# Tuning a minibinder against a tegumental protein

The target was a tegumental protein, or possibly one domain of it: MSRSEVEVLKSDMPTEMKNFIIDQVDDTLREYNADSSRPIKLESLVTQLGRTLKQRYEGVWQVVILTGSYSAFSAYTPERLFHFKFGRFVVLVWQSSTY

The starting design was a 93-residue minibinder: MVLFELRYGNSRLRVAERDGFLAISFSDEDNDDTFVIALFPEGNLSVYIWLEDGYAIIAIVVRGKKFVFKVKIDDEELRKELSELENLEIKLR

The site combined a target strand with a neighboring helix. The binder's fourth strand paired with the target through backbone hydrogen bonds to V63, I65 and T67, and reached the loop at I40 and K41. Side chains on one face met the target helix around L42, V46 and G50. On the other side, binder F67 and F69 covered a hydrophobic patch formed by target V64, L92 and W94.

The structures here were modeled, so every effect on binding is a prediction rather than a measurement. Each mutant was made from the running best, initially the starting design, and compared with it.

## 1. L39I/K66R

Binder L39, on the pairing strand, rested against target Q62, while K66 on the seventh strand only grazed target A75 and Y76. The mutant scored below the starting design and could not be placed reliably on the target. Both changes were chemically conservative, although isoleucine branches closer to the backbone than leucine. Which one mattered was unclear.

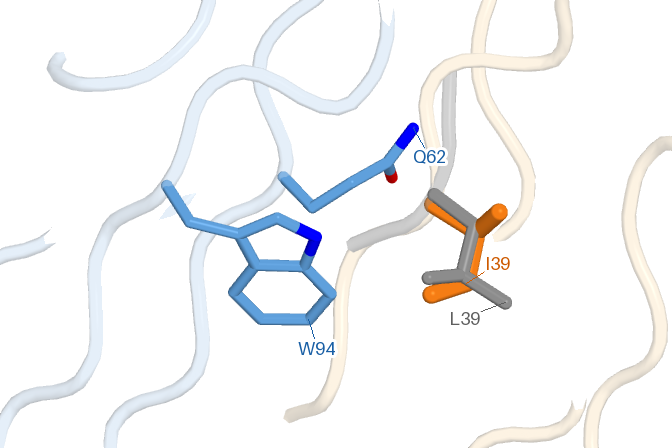
L39I near target Q62 and W94, with the old side chain in gray, the new one in orange and target residues in blue. These views use one predicted model apiece and draw its polar contacts as dashes; the text goes by what most predictions agree on, which may be fewer bonds.

## 2. N31Y/K72S

At the start of the pairing strand, binder N31 hydrogen-bonded to target K41. Binder K72 made only marginal contact with target S69. This pair scored below the running best, with no dependable model of the complex. A bulky tyrosine may have disrupted the polar contact with K41, but the lysine's removal could also have contributed.

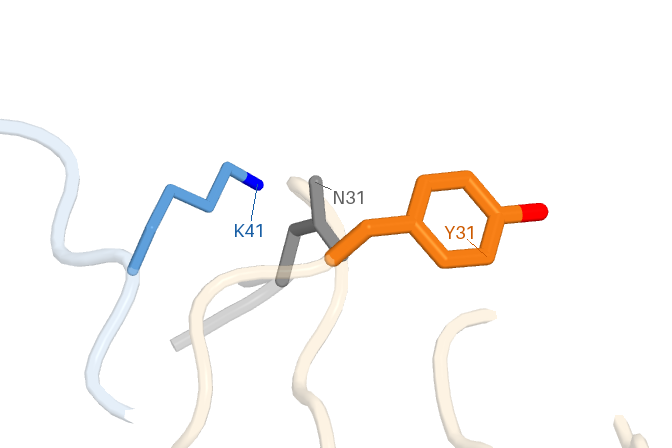
N31Y beside target K41.

## 3. D32E/K65M

Binder D32 lay against target I40 and hydrogen-bonded to its backbone, and binder K65 brushed target T77 and S96. Together the changes scored below the running best and left the binding geometry uncertain. Glutamate's extra length might have fitted the loop poorly, or the lysine's charge might have been useful.

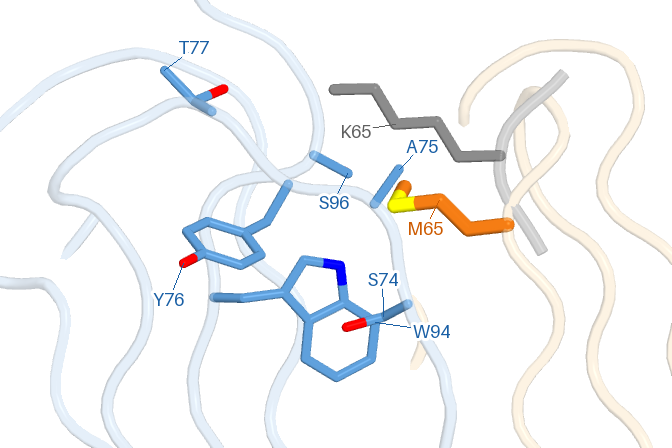
K65M with nearby target residues, including Y76, T77, W94 and S96.

## 4. F40L/F67L

Two binder rings became leucines: F40, which covered G50 on the target helix and made a backbone hydrogen bond to target Q62, and F67, which leaned on target W94. The result scored below the running best, and no convincing bound arrangement emerged. Leucine is hydrophobic but lacks a flat aromatic face, which could have altered packing at either site.

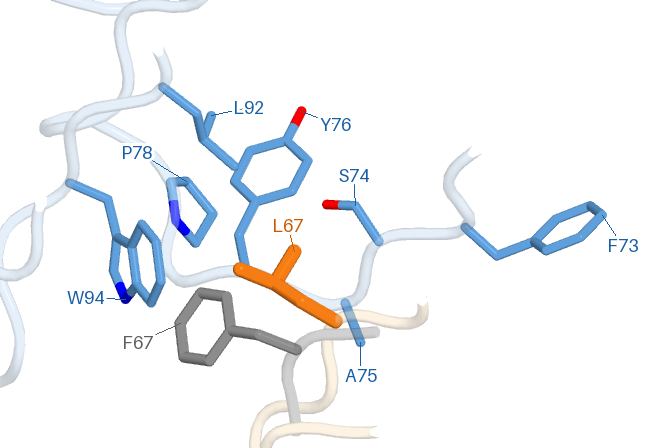
F67L among target residues including F73, P78, L92 and W94.

## 5. F67H/V68I

On the binder's seventh strand, F67 sat against target W94, and V68 skimmed target A72 and F73. The mutant scored about level with the running best and was not kept.

H67 still met target W94 and added S74, while I68 settled against target F73. Elsewhere, binder D33 gained contact with target L42, but binder F69 lost target L92. Histidine's ring apparently could stand in for phenylalanine's here, and the gains and losses may have canceled.

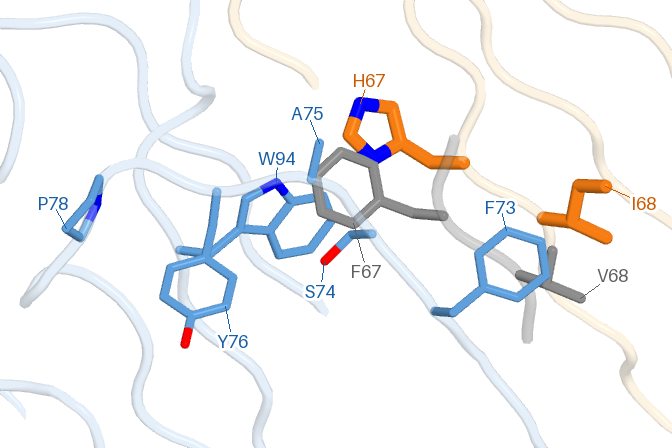
F67H/V68I with target residues including F73, S74 and W94.

## 6. I37Y/F67L

Binder I37, midway along the pairing strand, contacted target V64, and binder F67 contacted target W94. Replacing both gave a mutant that scored below the running best, with its position on the target unresolved. Tyrosine may have crowded the space over V64, though its effect could not be separated from that of F67L.

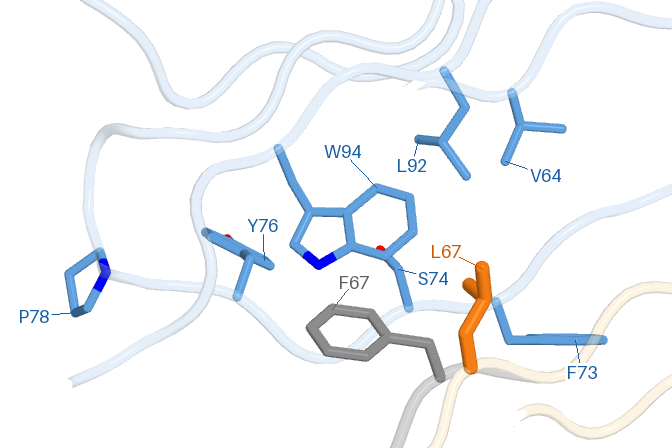
F67L with target residues including V64, F73, L92 and W94.

## 7. K70P

Binder K70, in the seventh strand, had only glancing contact with target Y70 and S71. Proline here scored below the running best and yielded no trustworthy complex. Because proline lacks a backbone NH and restricts the chain's angles, a distorted strand seemed a likelier cause than the loss of such light contacts.

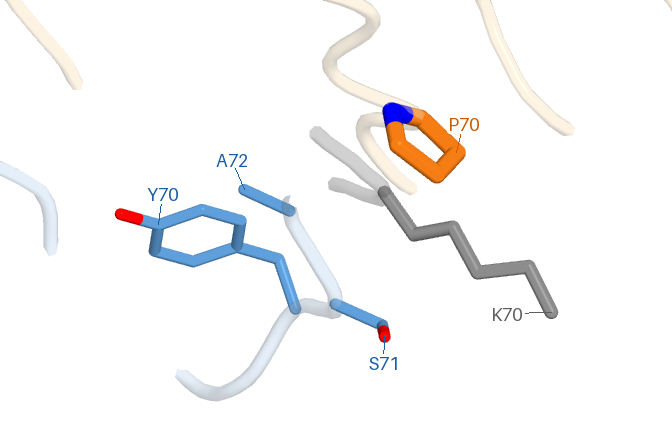
K70P beside target Y70, S71 and A72.

## 8. F69Y

Binder F69 nestled among target V64, L92 and W94. Tyrosine added just one hydroxyl group, and the mutant scored below the running best. Its contacts could not be established, but the original surroundings suggested a reason: a hydroxyl needs room and a hydrogen-bond partner, and this hydrophobic patch may have offered neither.

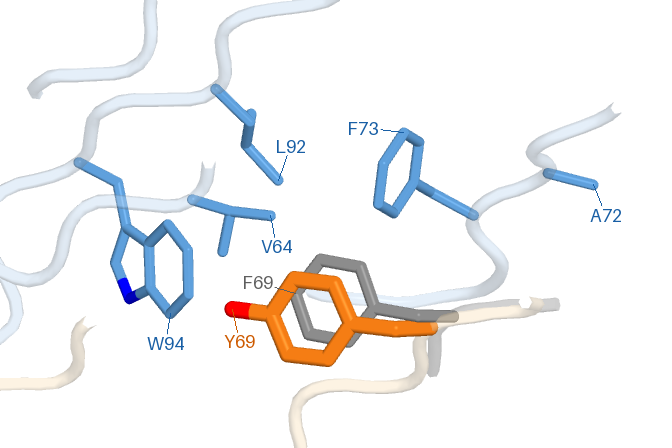
F69Y laid onto the earlier design's pose, with target V64, A72, F73, L92 and W94.

## 9. A38E/F67L

Binder A38 pointed toward target V46 while its backbone paired with target V63, and binder F67 lay on target W94. This combination scored below the running best, without a well-defined binding mode. Glutamate probably put too much bulk and charge against V46. However, F67L had now appeared in three lower-scoring mutants, never alone, so either change could have been responsible.

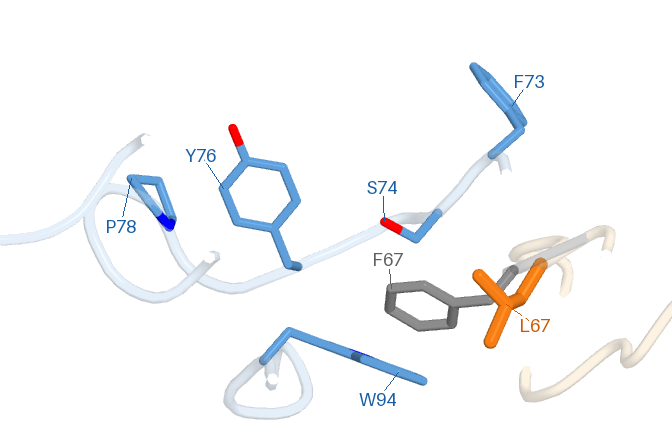
F67L near target F73, S74, Y76, P78 and W94.

## 10. F21D/K70M

From the binder's third strand, F21 reached T47 on the target helix, while binder K70 lay at the fringe of target Y70 and S71. The pair scored below the running best, and its placement was unreliable. Trading a ring for a short, charged aspartate plausibly removed cover from the helix, although K70M was not tested separately.

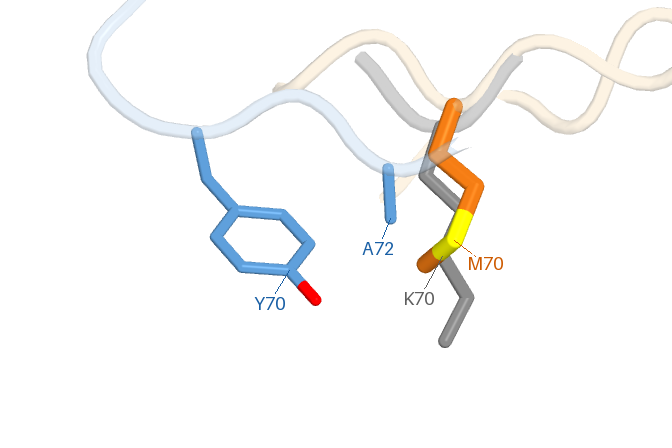
K70M laid onto the earlier design's pose, with target Y70 and A72.

## 11. F40Q/Y55S

Binder F40 ended the pairing strand, with its ring over target G50 and its backbone bonded to target Q62. Binder Y55, on the sixth strand, had no consistent target contact. This mutant scored far above the starting design and became the running best.

Q40 kept the bond to Q62, lay against target K54 and V60, and hydrogen-bonded to the backbone of target W61. Binder F21 took over G50, and binder D33 and F35 gained contacts with target L42 and V64, respectively. Glutamine's flexible stem and polar tip may have suited this junction of helix and strand, supplying a hydrogen bond that phenylalanine and leucine side chains cannot make. S55 stayed off the interface, but an effect through the binder's fold remained possible.

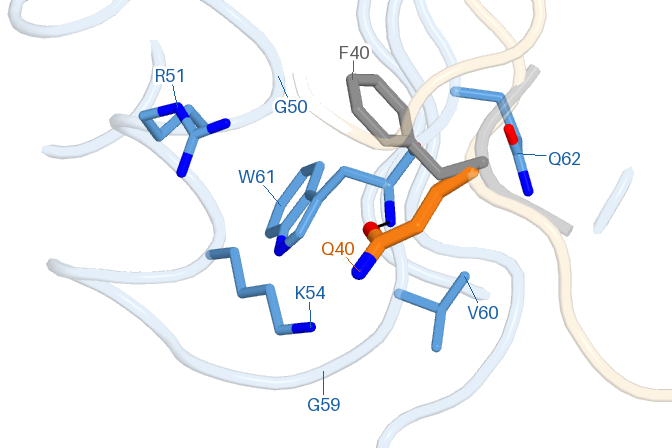
F40Q among target residues including G50, K54, V60, W61 and Q62.

## 12. V36A

Binder V36 pressed against L42, E43 and V46 of the target helix while pairing with the backbone of target I65. Alanine scored above the running best, and the change was carried forward.

A36 kept all those contacts except E43. New hydrogen bonds reached the target backbone, from binder D33 to E43, T34 to G68 and Q40 to W61. A close approach of like charges, binder R12 and target K41, disappeared, as did the contacts of binder F21 with target T47 and binder F35 with target V64. The smaller side chain probably let the strand seat more snugly.

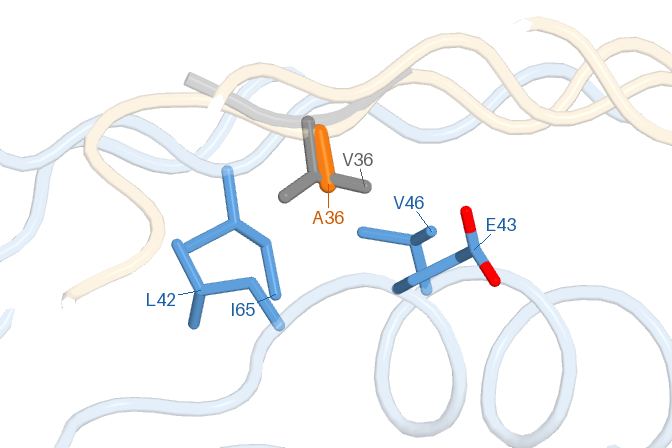
V36A with target L42, E43, V46 and I65.

## 13. D32N/I37A

Binder D32 touched target I40 and bonded to its backbone, while binder I37 rested on target V64. Scoring above the running best, this mutant took its place.

N32 preserved both interactions with I40. A37 made only faint contacts, but binder F35 regained target V64 and binder N31 gained a hydrogen bond to target K41. In exchange, the bond to target G68 and some packing on target E43 and S44 were lost, and binder R12 again approached K41. A neutral amide of aspartate's length may have suited the loop, or less bulk at position 37 may have made room for F35. Neither change was tested alone.

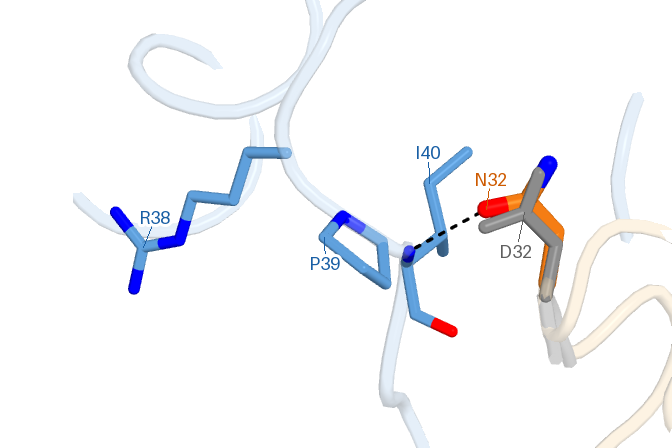
D32N beside target R38, P39 and I40.

## 14. V61T/V68I

Binder V61, on the sixth strand, made no lasting contact with the target, and V68 only brushed target A72 and F73. The mutant scored neither clearly above nor below the running best, which stayed in place. T61 remained off the interface and I68 at its margin, while binder S25 lost a hydrogen bond to target E43. Modest changes at peripheral positions apparently mattered little.

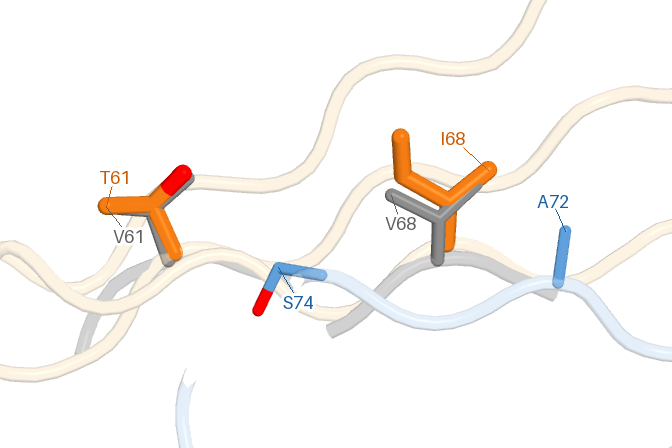
V61T/V68I with target A72 and S74.

## 15. D19E/F21I

Binder D19, in a loop, formed a salt bridge with target R51, and binder F21 covered target G50 and R51. These changes scored roughly even with the running best and were not adopted.

E19 lost the salt bridge, while I21 met target T47 and R51. Binder Q40 traded packing against target V60 for W61 and bonded to the backbone of G50, and binder E42 gained a hydrogen bond to target S96. The new contacts may have offset the lost ones.

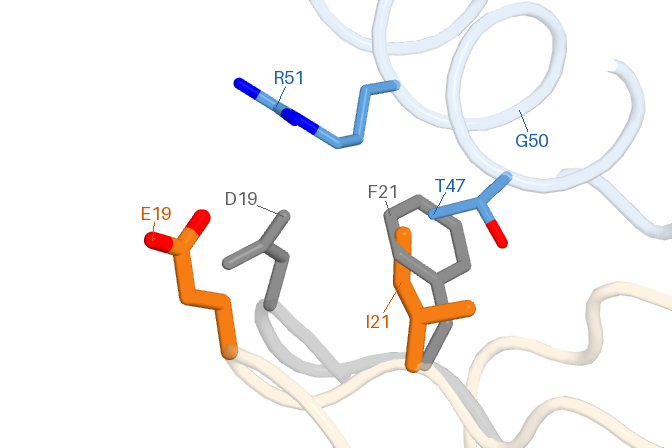
D19E/F21I with target T47, G50 and R51.

## 16. D33S/K72P

Binder D33 lay against target I40, K41 and L42, formed a salt bridge with K41, and hydrogen-bonded to the backbones of I40, L42 and E43. Binder K72 had no regular partner on the target. The mutant scored below the running best.

S33 kept bonds to I40 and L42 and added a backbone bond to target T67, but lost the salt bridge, the E43 bond and some packing. Binder N31 and N32 also lost contacts, and P72 only grazed target S69 and Y70. Aspartate's charge likely suited both K41 and the backbone NH groups at the start of the target helix, although proline may also have disturbed the seventh strand.

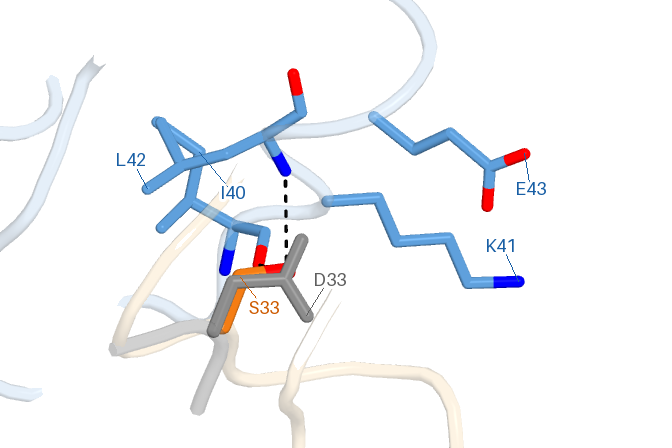
D33S with target I40, K41, L42 and E43.

## The resulting design

The best design overall was mutant 13, which carried D32N/V36A/I37A/F40Q/Y55S. It scored far above the start, and its interface was predicted with confidence.

Its sequence was: MVLFELRYGNSRLRVAERDGFLAISFSDEDNNDTFAAALQPEGNLSVYIWLEDGSAIIAIVVRGKKFVFKVKIDDEELRKELSELENLEIKLR

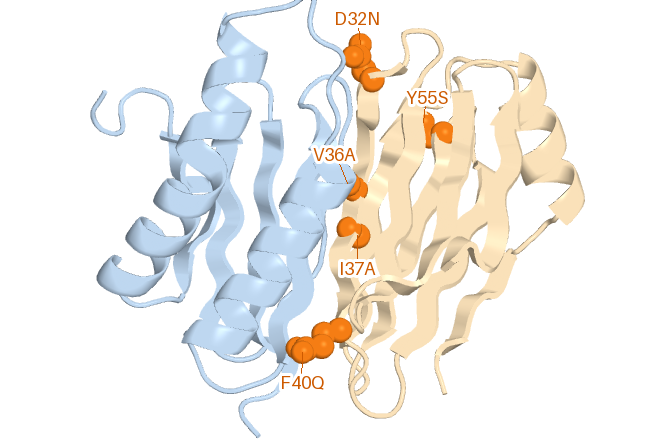
The whole final complex, with the target in pale blue, the binder in pale orange and side chains that differ from the start as orange spheres.

## What this target wants from a binder

The predictions favored a binder strand paired with target V63, I65 and T67, with small side chains in its middle and polar ones at its ends. Alanine occupied binder positions 36, 37 and 38, with the clearest evidence at 36. At one end, binder N31, N32 and a negatively charged D33 engaged the target's I40 and K41 loop. At the other, binder Q40 lay against target K54 and V60.

On the flanks, the favored designs kept a hydrophobic residue at binder position 21 against the target helix, and rings at 67 and 69 over the target's V64, L92 and W94 patch.

Single changes argued against tyrosine at binder position 69 and proline at 70. Paired changes suggested, less firmly, avoiding bulk at 31 and 37, negative charge at 21 and 38, serine at 33 and leucine at 67.